Mutating a minibinder against a DUF2203 protein

The target is a DUF2203 domain-containing protein from Verrucomicrobiae, and the sequence used here may be just one domain of it. The binding site runs along its helices and onto neighboring strands and loops, mixing hydrophobic side chains with polar and charged ones.

Target sequence: MKHRRHYNLKEARDLIPQLEVWLSDLLLLSQSQVRYGSWQKAMFAQGYDLGGMAANTSIKELHQLKSIMNRLKANDLVLVDLQKGRVDFPSLLGGKEVYLSWEKGETDITHWHEVSSHYC

The starting design is a helical minibinder of 93 residues: SFDFIKIGEQLVNTYAEAVKGGELLGLTEEQVEKILSLVIDVALGFLEQELKQTGKSKAEQKKIVAEQRKKYEAQKAERMKRFRAAKAEEAAQ

The predicted pose of the binder on its target:
């Protein structure tokens, strides 16, 4: 088994509301940190850091990013595509390890595929 | 397939350039250290998500992450040294 935790359909469905929040926040924070850092650097080149306010915002957002990624890891979830919000839940089908696949915005989990060593 | 490594590297480069340009001198050493540590943790988290999508074993994935952490920590030590020197020079002037 590649994963320690395996979801049945009910467990995966029950996590969807929390996943919607986590994935939305993860995408927005990632975009903010990439854009914000670049914008902040341009502002600093022009002499506009107002008492470290930009840095304190960065610390808060980086901490939130880390927290969400740790929660995905602790739940043994596979984040397949951040922009689309695609997540695989490790599951068992007939004793074989599979992925239940869900994408942000879908109301249910209707897809699965085999866990394979040839992910590329 | 989504490019998690690219996002992590963009984040690392953003703050590496901020340190190099002296742009964080209004911050305490503790604040800068915390930012750089958090950047490393986030970038490695993205690397881990990328590696989960490969066919590599759990042991090989851990080895790759550990090796990359060592590189990032060494870079952080150099950036902290540069920050301290720049901060000391600012205080002397």

At the outset, the binder's second helix lies along the target's I59, L62, L65, K66 and M69, then reaches the strand around L79. Its first helix meets the target's Q33 and V34, and its N-terminal end rests near L82. Each mutant is made from the best design so far, the incumbent, and compared with it. Mutations always refer to the binder. All structures and outcomes here are computer predictions, and none has been measured.

V39->L, in the second helix, ranks far worse. Both side chains pack against the target's L62, but in the mutant the binder's L11 loses its own hold on that residue. The extra carbon may crowd a spot that valine already fills, and the new contact between the binder's F4 and the target's D81 does not make up for it.

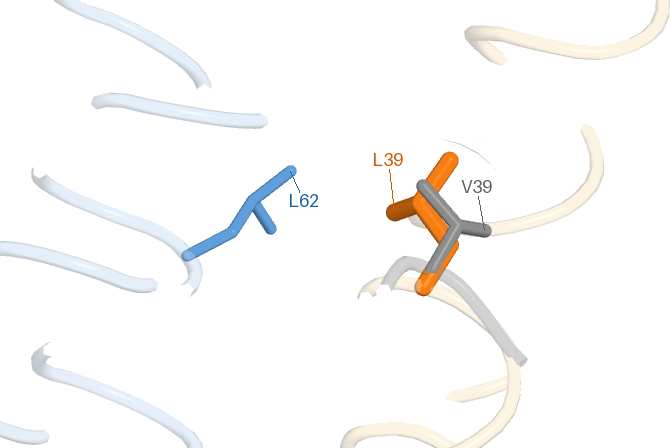
V39->L beside the target's L62, with the old side chain in gray, the new one in orange and the target in blue. The close-ups each come from a single predicted structure, whose polar contacts are dashed; a bond that most other predictions lack is treated as absent in the text.

F4->I, D41->E and K58->W together are expected to hurt. In the first helix, isoleucine only grazes the target's L79 and L82, where phenylalanine packed against both and V80. Glutamate still touches the target's K66 but loses the salt bridge, and tryptophan, in the third helix, gives up a hydrogen bond to the backbone of the target's K2. With all three weakening a contact, none can be singled out.

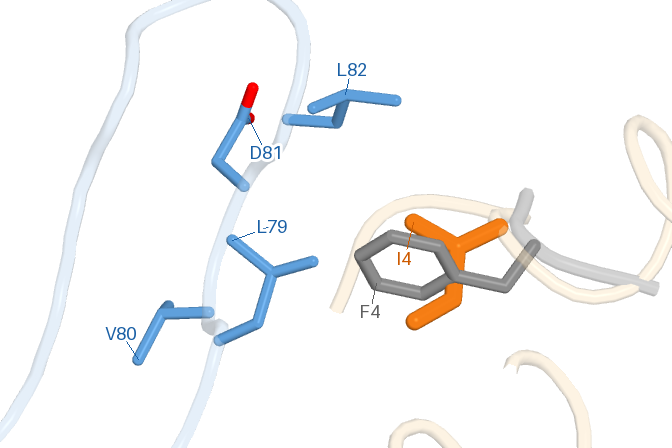
F4->I with the target's L79, V80, D81 and L82.

V42->I ranks worse. Valine, in the middle of the second helix, packs on the target's L65 and K66, and isoleucine reaches L62 as well. As with V39->L, though, the binder's L11 comes away from L62, so the larger side chain may be trading one contact for another.

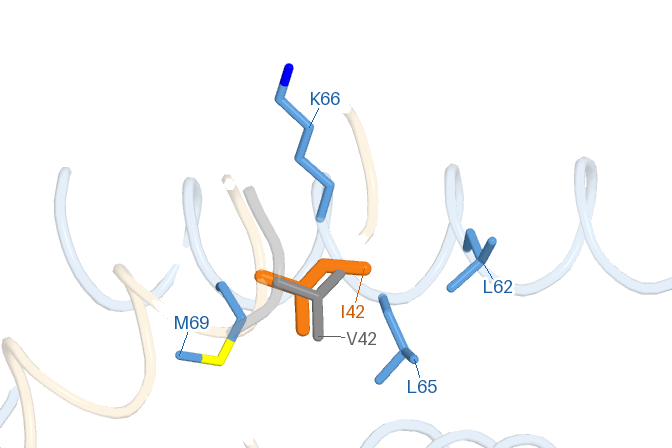
V42->I among the target's L62, L65, K66 and M69.

The combination of T14->S, G26->N and G45->D is predicted to be beneficial, and becomes the incumbent. In the first helix, serine hydrogen-bonds to the backbone of the target's V34 and G37, which threonine only brushed. Asparagine brings the following loop against the target's G51. Aspartate, in the second helix, packs on the target's K66 and M69 and takes over the K66 salt bridge from the binder's D41. Any of these could contribute.

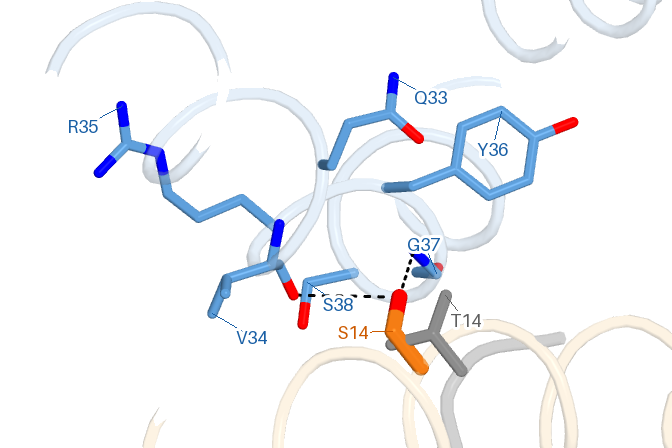
T14->S next to the target's Q33 through S38.

V42->I, tried on this new background, ranks better and is carried forward. Isoleucine again adds the target's L62 to L65 and K66. This time the binder's K52 and K58 also settle onto the target's V78 and K2, while D45 loses its packing on K66. The local gain is the same as before and the outcome is opposite, so the value of the extra methyl group appears to depend on its surroundings.

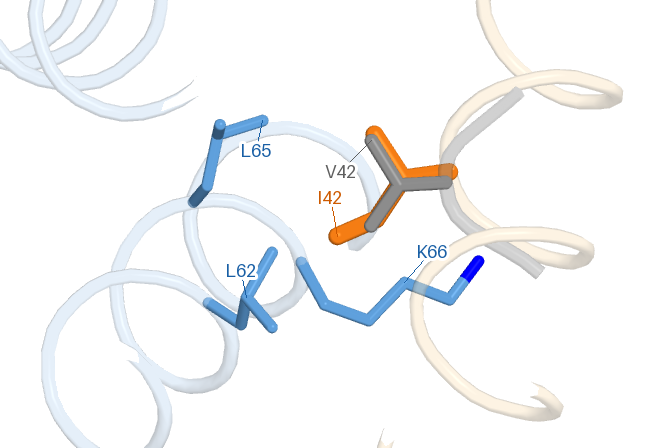
V42->I with the target's L62, L65 and K66.

With F2->Y, I7->Y and F46->V, the design ranks far worse. The tyrosine at position 2 loses phenylalanine's contacts with the target's D81, L82 and Q83, while the one at position 7, in the first helix, packs on S30 and V34. Valine, in the second helix, hardly reaches the target's M69, where phenylalanine covered both M69 and L65. The binder shifts its pose, perhaps because aromatic bulk has been added in one place and removed in another.

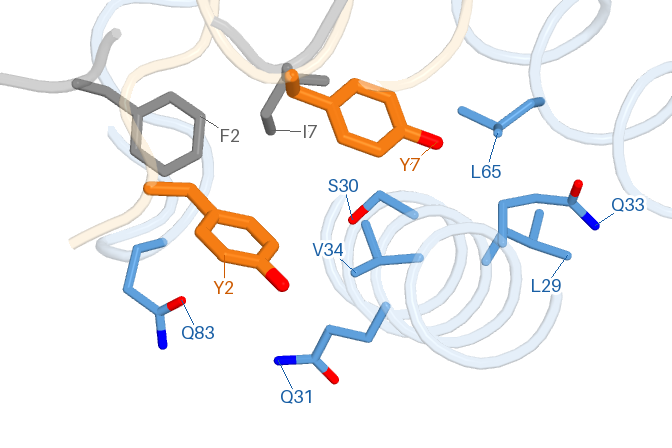
I7->Y and F2->Y near the target's S30, Q31, V34 and Q83.

E48->H is predicted to be deleterious. Glutamate, late in the second helix, forms a salt bridge with the target's K73, whereas the mostly uncharged histidine finds no lasting partner. The binder's K52 also slips off the target's V78. Since this mutation comes alone, it is good evidence that the charge pair matters.

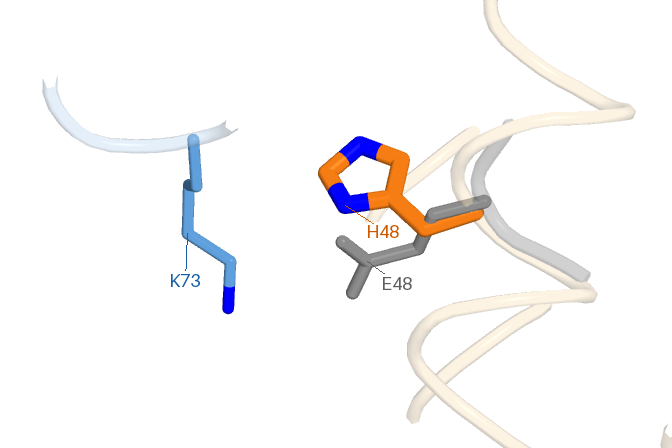
E48->H and the target's K73.

Pairing F2->M with D41->H is expected to hurt. Flexible methionine keeps none of the ring's contacts with the target's D81, L82 and Q83. Histidine only skims the target's K66, which aspartate packed against, and it removes a negative charge near that lysine. Either change could be responsible.

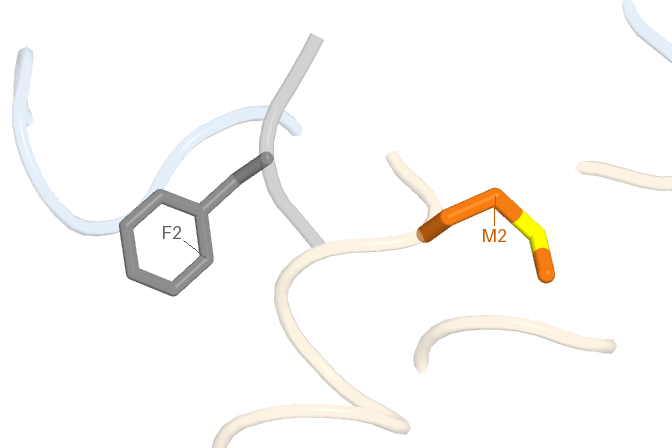
F2->M, with the old binder overlaid on the new pose and no target residue near enough to draw.

F2->Y, D45->E and Q53->V rank far worse as a group. Tyrosine again leaves the target. The longer glutamate stays on the target's M69 but loses the K66 salt bridge, which returns to the binder's D41. At the end of the second helix, valine cannot make glutamine's hydrogen bond to the backbone of the target's L79, and it touches Y119 instead of V80. The binder's D3 also approaches the like-charged D81 of the target, so several things may add to the cost.

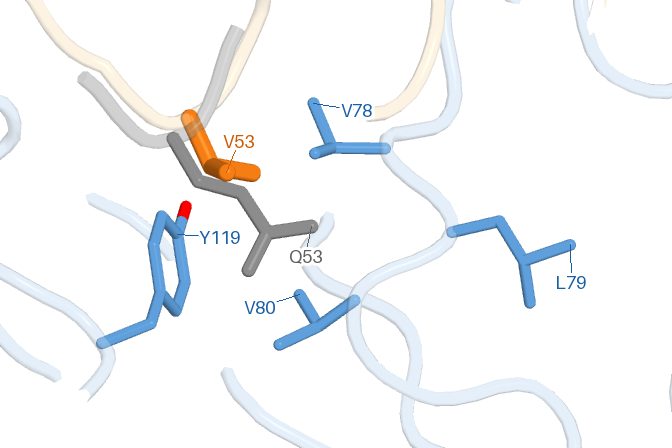
Q53->V with the target's V78, L79, V80 and Y119.

A mutant carrying Q10->M, E23->F and I35->K is predicted to be strongly deleterious. Methionine loosens the first helix's contact with the target's V34. In the loop, phenylalanine keeps the target's F44 but loses Q40. Lysine, in the second helix, lies against the target's I59 and L62, where isoleucine touched I59 alone. That puts a charge on a hydrophobic surface, a plausible penalty, though this mutant does not isolate it.

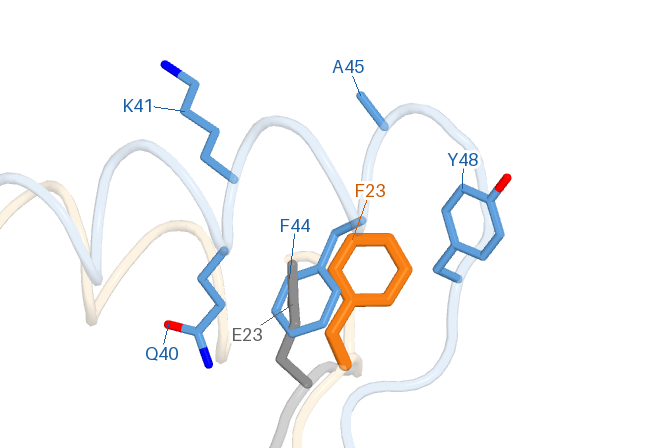
E23->F near the target's Q40, K41 and F44.

L11->S with K52->Q ranks worse. Serine loses leucine's packing on the target's Q33. Glutamine, near the end of the second helix, stays on the target's V78, but the hydrogen bond from its backbone to the target's K2 is gone. The pose shifts and the binder's F4 leaves the target's L79 and V80, suggesting that one or both original residues help seat the binder.

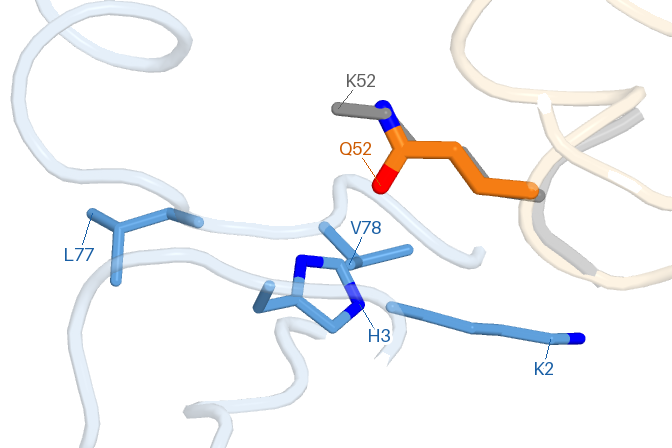
K52->Q beside the target's K2, H3, L77 and V78.

F4->Y, K52->V and K58->V are predicted to be neutral overall, and the incumbent stays. Tyrosine packs on the target's L79 and L82 and hydrogen-bonds to their backbone, while giving up V80 and D81. Valine at 52 preserves both the backbone bond to the target's K2 and the packing on V78, so neither requires lysine. Valine at 58 only brushes the target's K2, although the backbone of the binder's T54 now bonds to it. Gains and losses may simply balance.

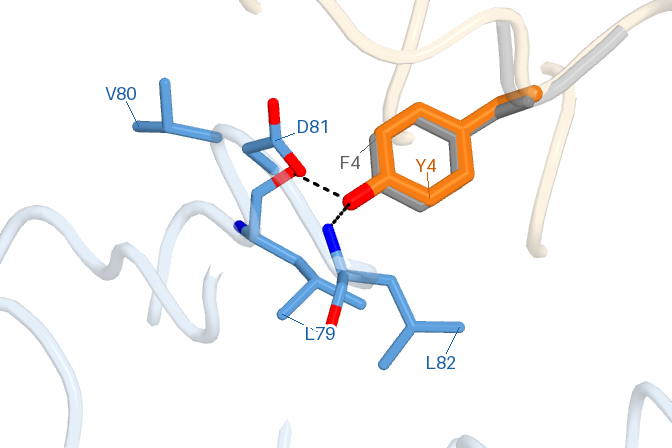
F4->Y against the target's L79, V80, D81 and L82.

F4->N plus I42->Y is expected to hurt badly. Asparagine bonds to the backbone of the target's L79 and L82, as tyrosine did, but provides none of the packing. The tyrosine at 42 leaves the target's L62 and K66, keeps L65, and extends to L26, M69 and a hydrogen bond with S30. The new polar contacts seem a poor exchange for the original hydrophobic fit, whichever position matters more.

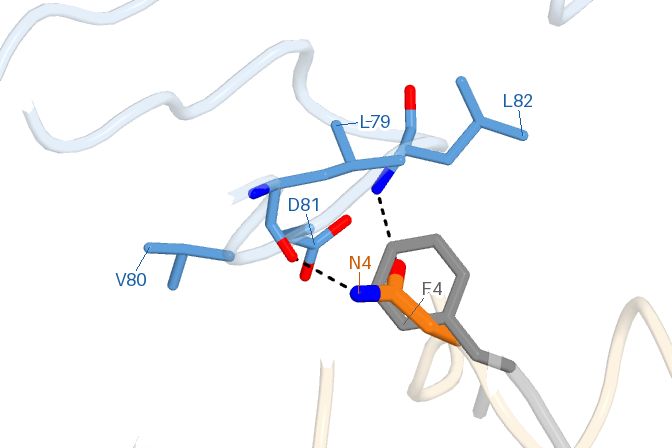
F4->N with the target's L79, V80, D81 and L82.

The mutant with E23->D, L24->V and Q49->K ranks far worse. It has no reliably predicted pose, so its contacts cannot explain the result. In the incumbent, the loop's E23 packs on the target's Q40 and F44, L24 grazes Y36 and A55, and Q49, in the second helix, packs on L79 and bonds to its backbone. Disturbing that bond with a positive charge near the target's K73 is one possible cause.

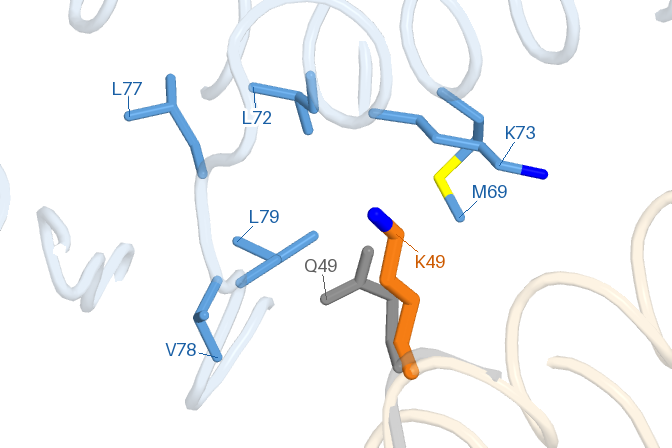
Q49->K near the target's K73, L77, V78 and L79.

Together, Q10->H, L11->V and L38->Q are predicted to be deleterious. Histidine keeps the contact with the target's V34, but the shorter valine scarcely reaches Q33. In the second helix, glutamine gains a hydrogen bond to the target's H63 and packing on K66 while abandoning L62. Less hydrophobic contact at positions 11 and 38 is a reasonable reading.

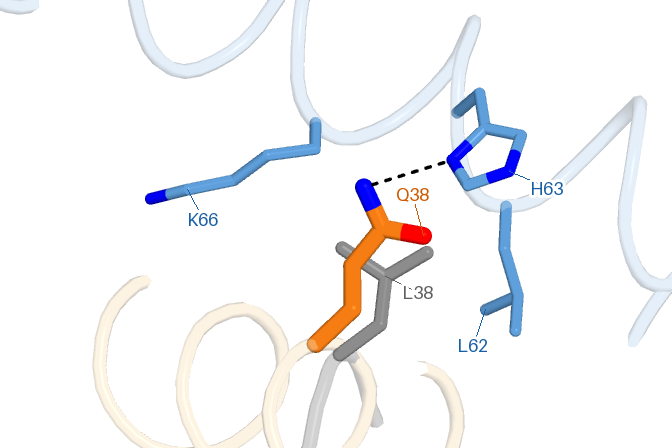
L38->Q with the target's L62, H63 and K66.

K58->Y ranks about the same and is not kept. Lysine packed on the target's K2 and bonded to its backbone, and tyrosine makes no stable contact at all. This interaction looks dispensable, which suggests that the cost of the earlier mutant containing K58->W came from its other mutations.

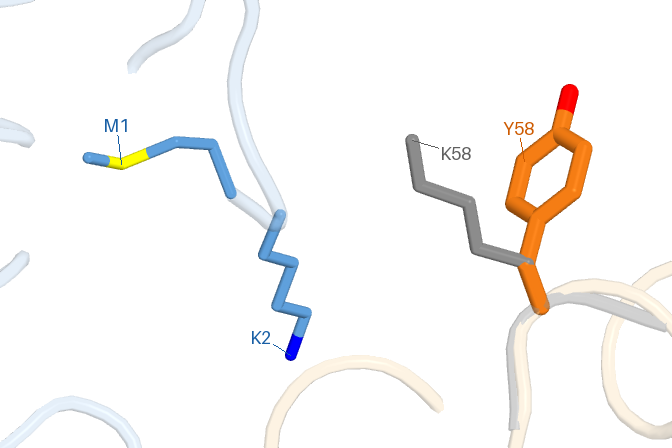
K58->Y near the target's M1 and K2.

F2->K with Q10->H is predicted to make little difference, leaving the incumbent in place. Lysine loses the contacts with the target's D81, L82 and Q83, while histidine packs on V34 and adds a hydrogen bond to its backbone. Either that bond compensates or the phenylalanine contributes little in this pose. The earlier setbacks involving position 2 therefore cannot be pinned on its lost contacts alone.

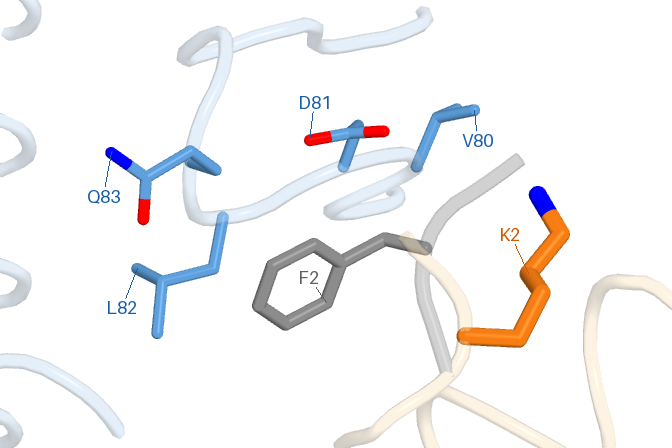
F2->K with the target's V80, D81, L82 and Q83.

S14->T, I42->V and K58->P rank worse in combination. Threonine loses serine's packing on the target's V34 and its bond to the backbone of G37. Valine retreats from the target's L62 and L65, keeping only K66, and proline leaves K2. Since position 58 tolerates tyrosine, the two reversions are likely suspects, although proline could also disturb the third helix.

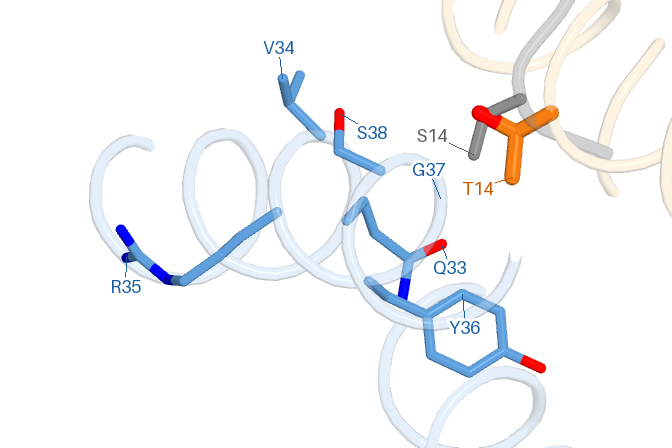
S14->T alongside the target's Q33 through S38.

L25->V and K34->E are expected to help, and this mutant becomes the incumbent. Neither old side chain had a steady contact. Now the loop's valine packs on the target's F44, and the glutamate, in the second helix, packs on I59 and hydrogen-bonds to H63. The pose also shifts: the binder's F2 moves onto the target's L27, S30 and Q31, and F4 leaves L79 and V80. The gain may come from either mutation or from this wider rearrangement.

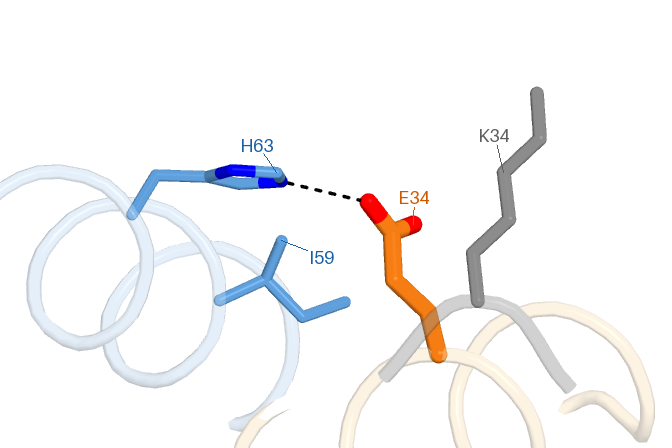
K34->E with the target's I59 and H63.

That design is the best overall. It carries T14->S, L25->V, G26->N, K34->E, V42->I and G45->D, ranks far better than the start, and has a confidently predicted interface.

Final sequence: SFDFIKIGEQLVNSYAEAVKGGELVNLTEEQVEEILSLVIDIALDFLEQELKQTGKSKAEQKKIVAEQRKKYEAQKAERMKRFRAAKAEEAAQ

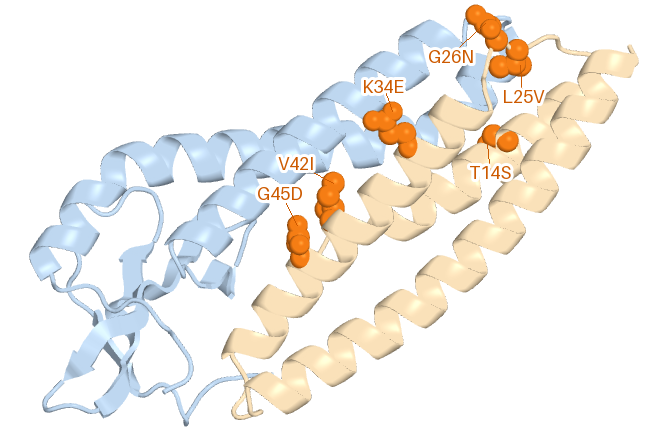
The final complex, with the target in pale blue, the binder in pale orange and the side chains that differ from the start as orange spheres.

The predictions favor a binder whose second helix covers the target's I59, L62, L65 and M69 with closely fitted hydrophobic side chains: I35, L38, V39, I42 and F46. Size matters here. Leucine at 39 ranks far worse, and isoleucine at 42 helps only after other changes. Mutants with lysine at 35, glutamine at 38, tyrosine at 42 or valine at 46 all lose ground, though each carries other mutations.

Around that core, the predictions favor acidic binder residues, with E34 facing the target's H63, D45 facing K66 and E48 facing K73. The last has the most direct support. The binder's Q49 and Q53 bond to the backbone of the target's L79, and mutants replacing either rank far worse.

In the final pose, the binder's L11, S14, Y15, A18 and V25 gather on the target's F44, while N26 meets D49 and G52. The predictions lean toward keeping leucine at 11, serine at 14 and an aromatic ring at 4, and they allow more freedom at 58. What they mainly discourage is crowding the hydrophobic core, trading its packing for polar contacts, or removing the acid opposite the target's K73.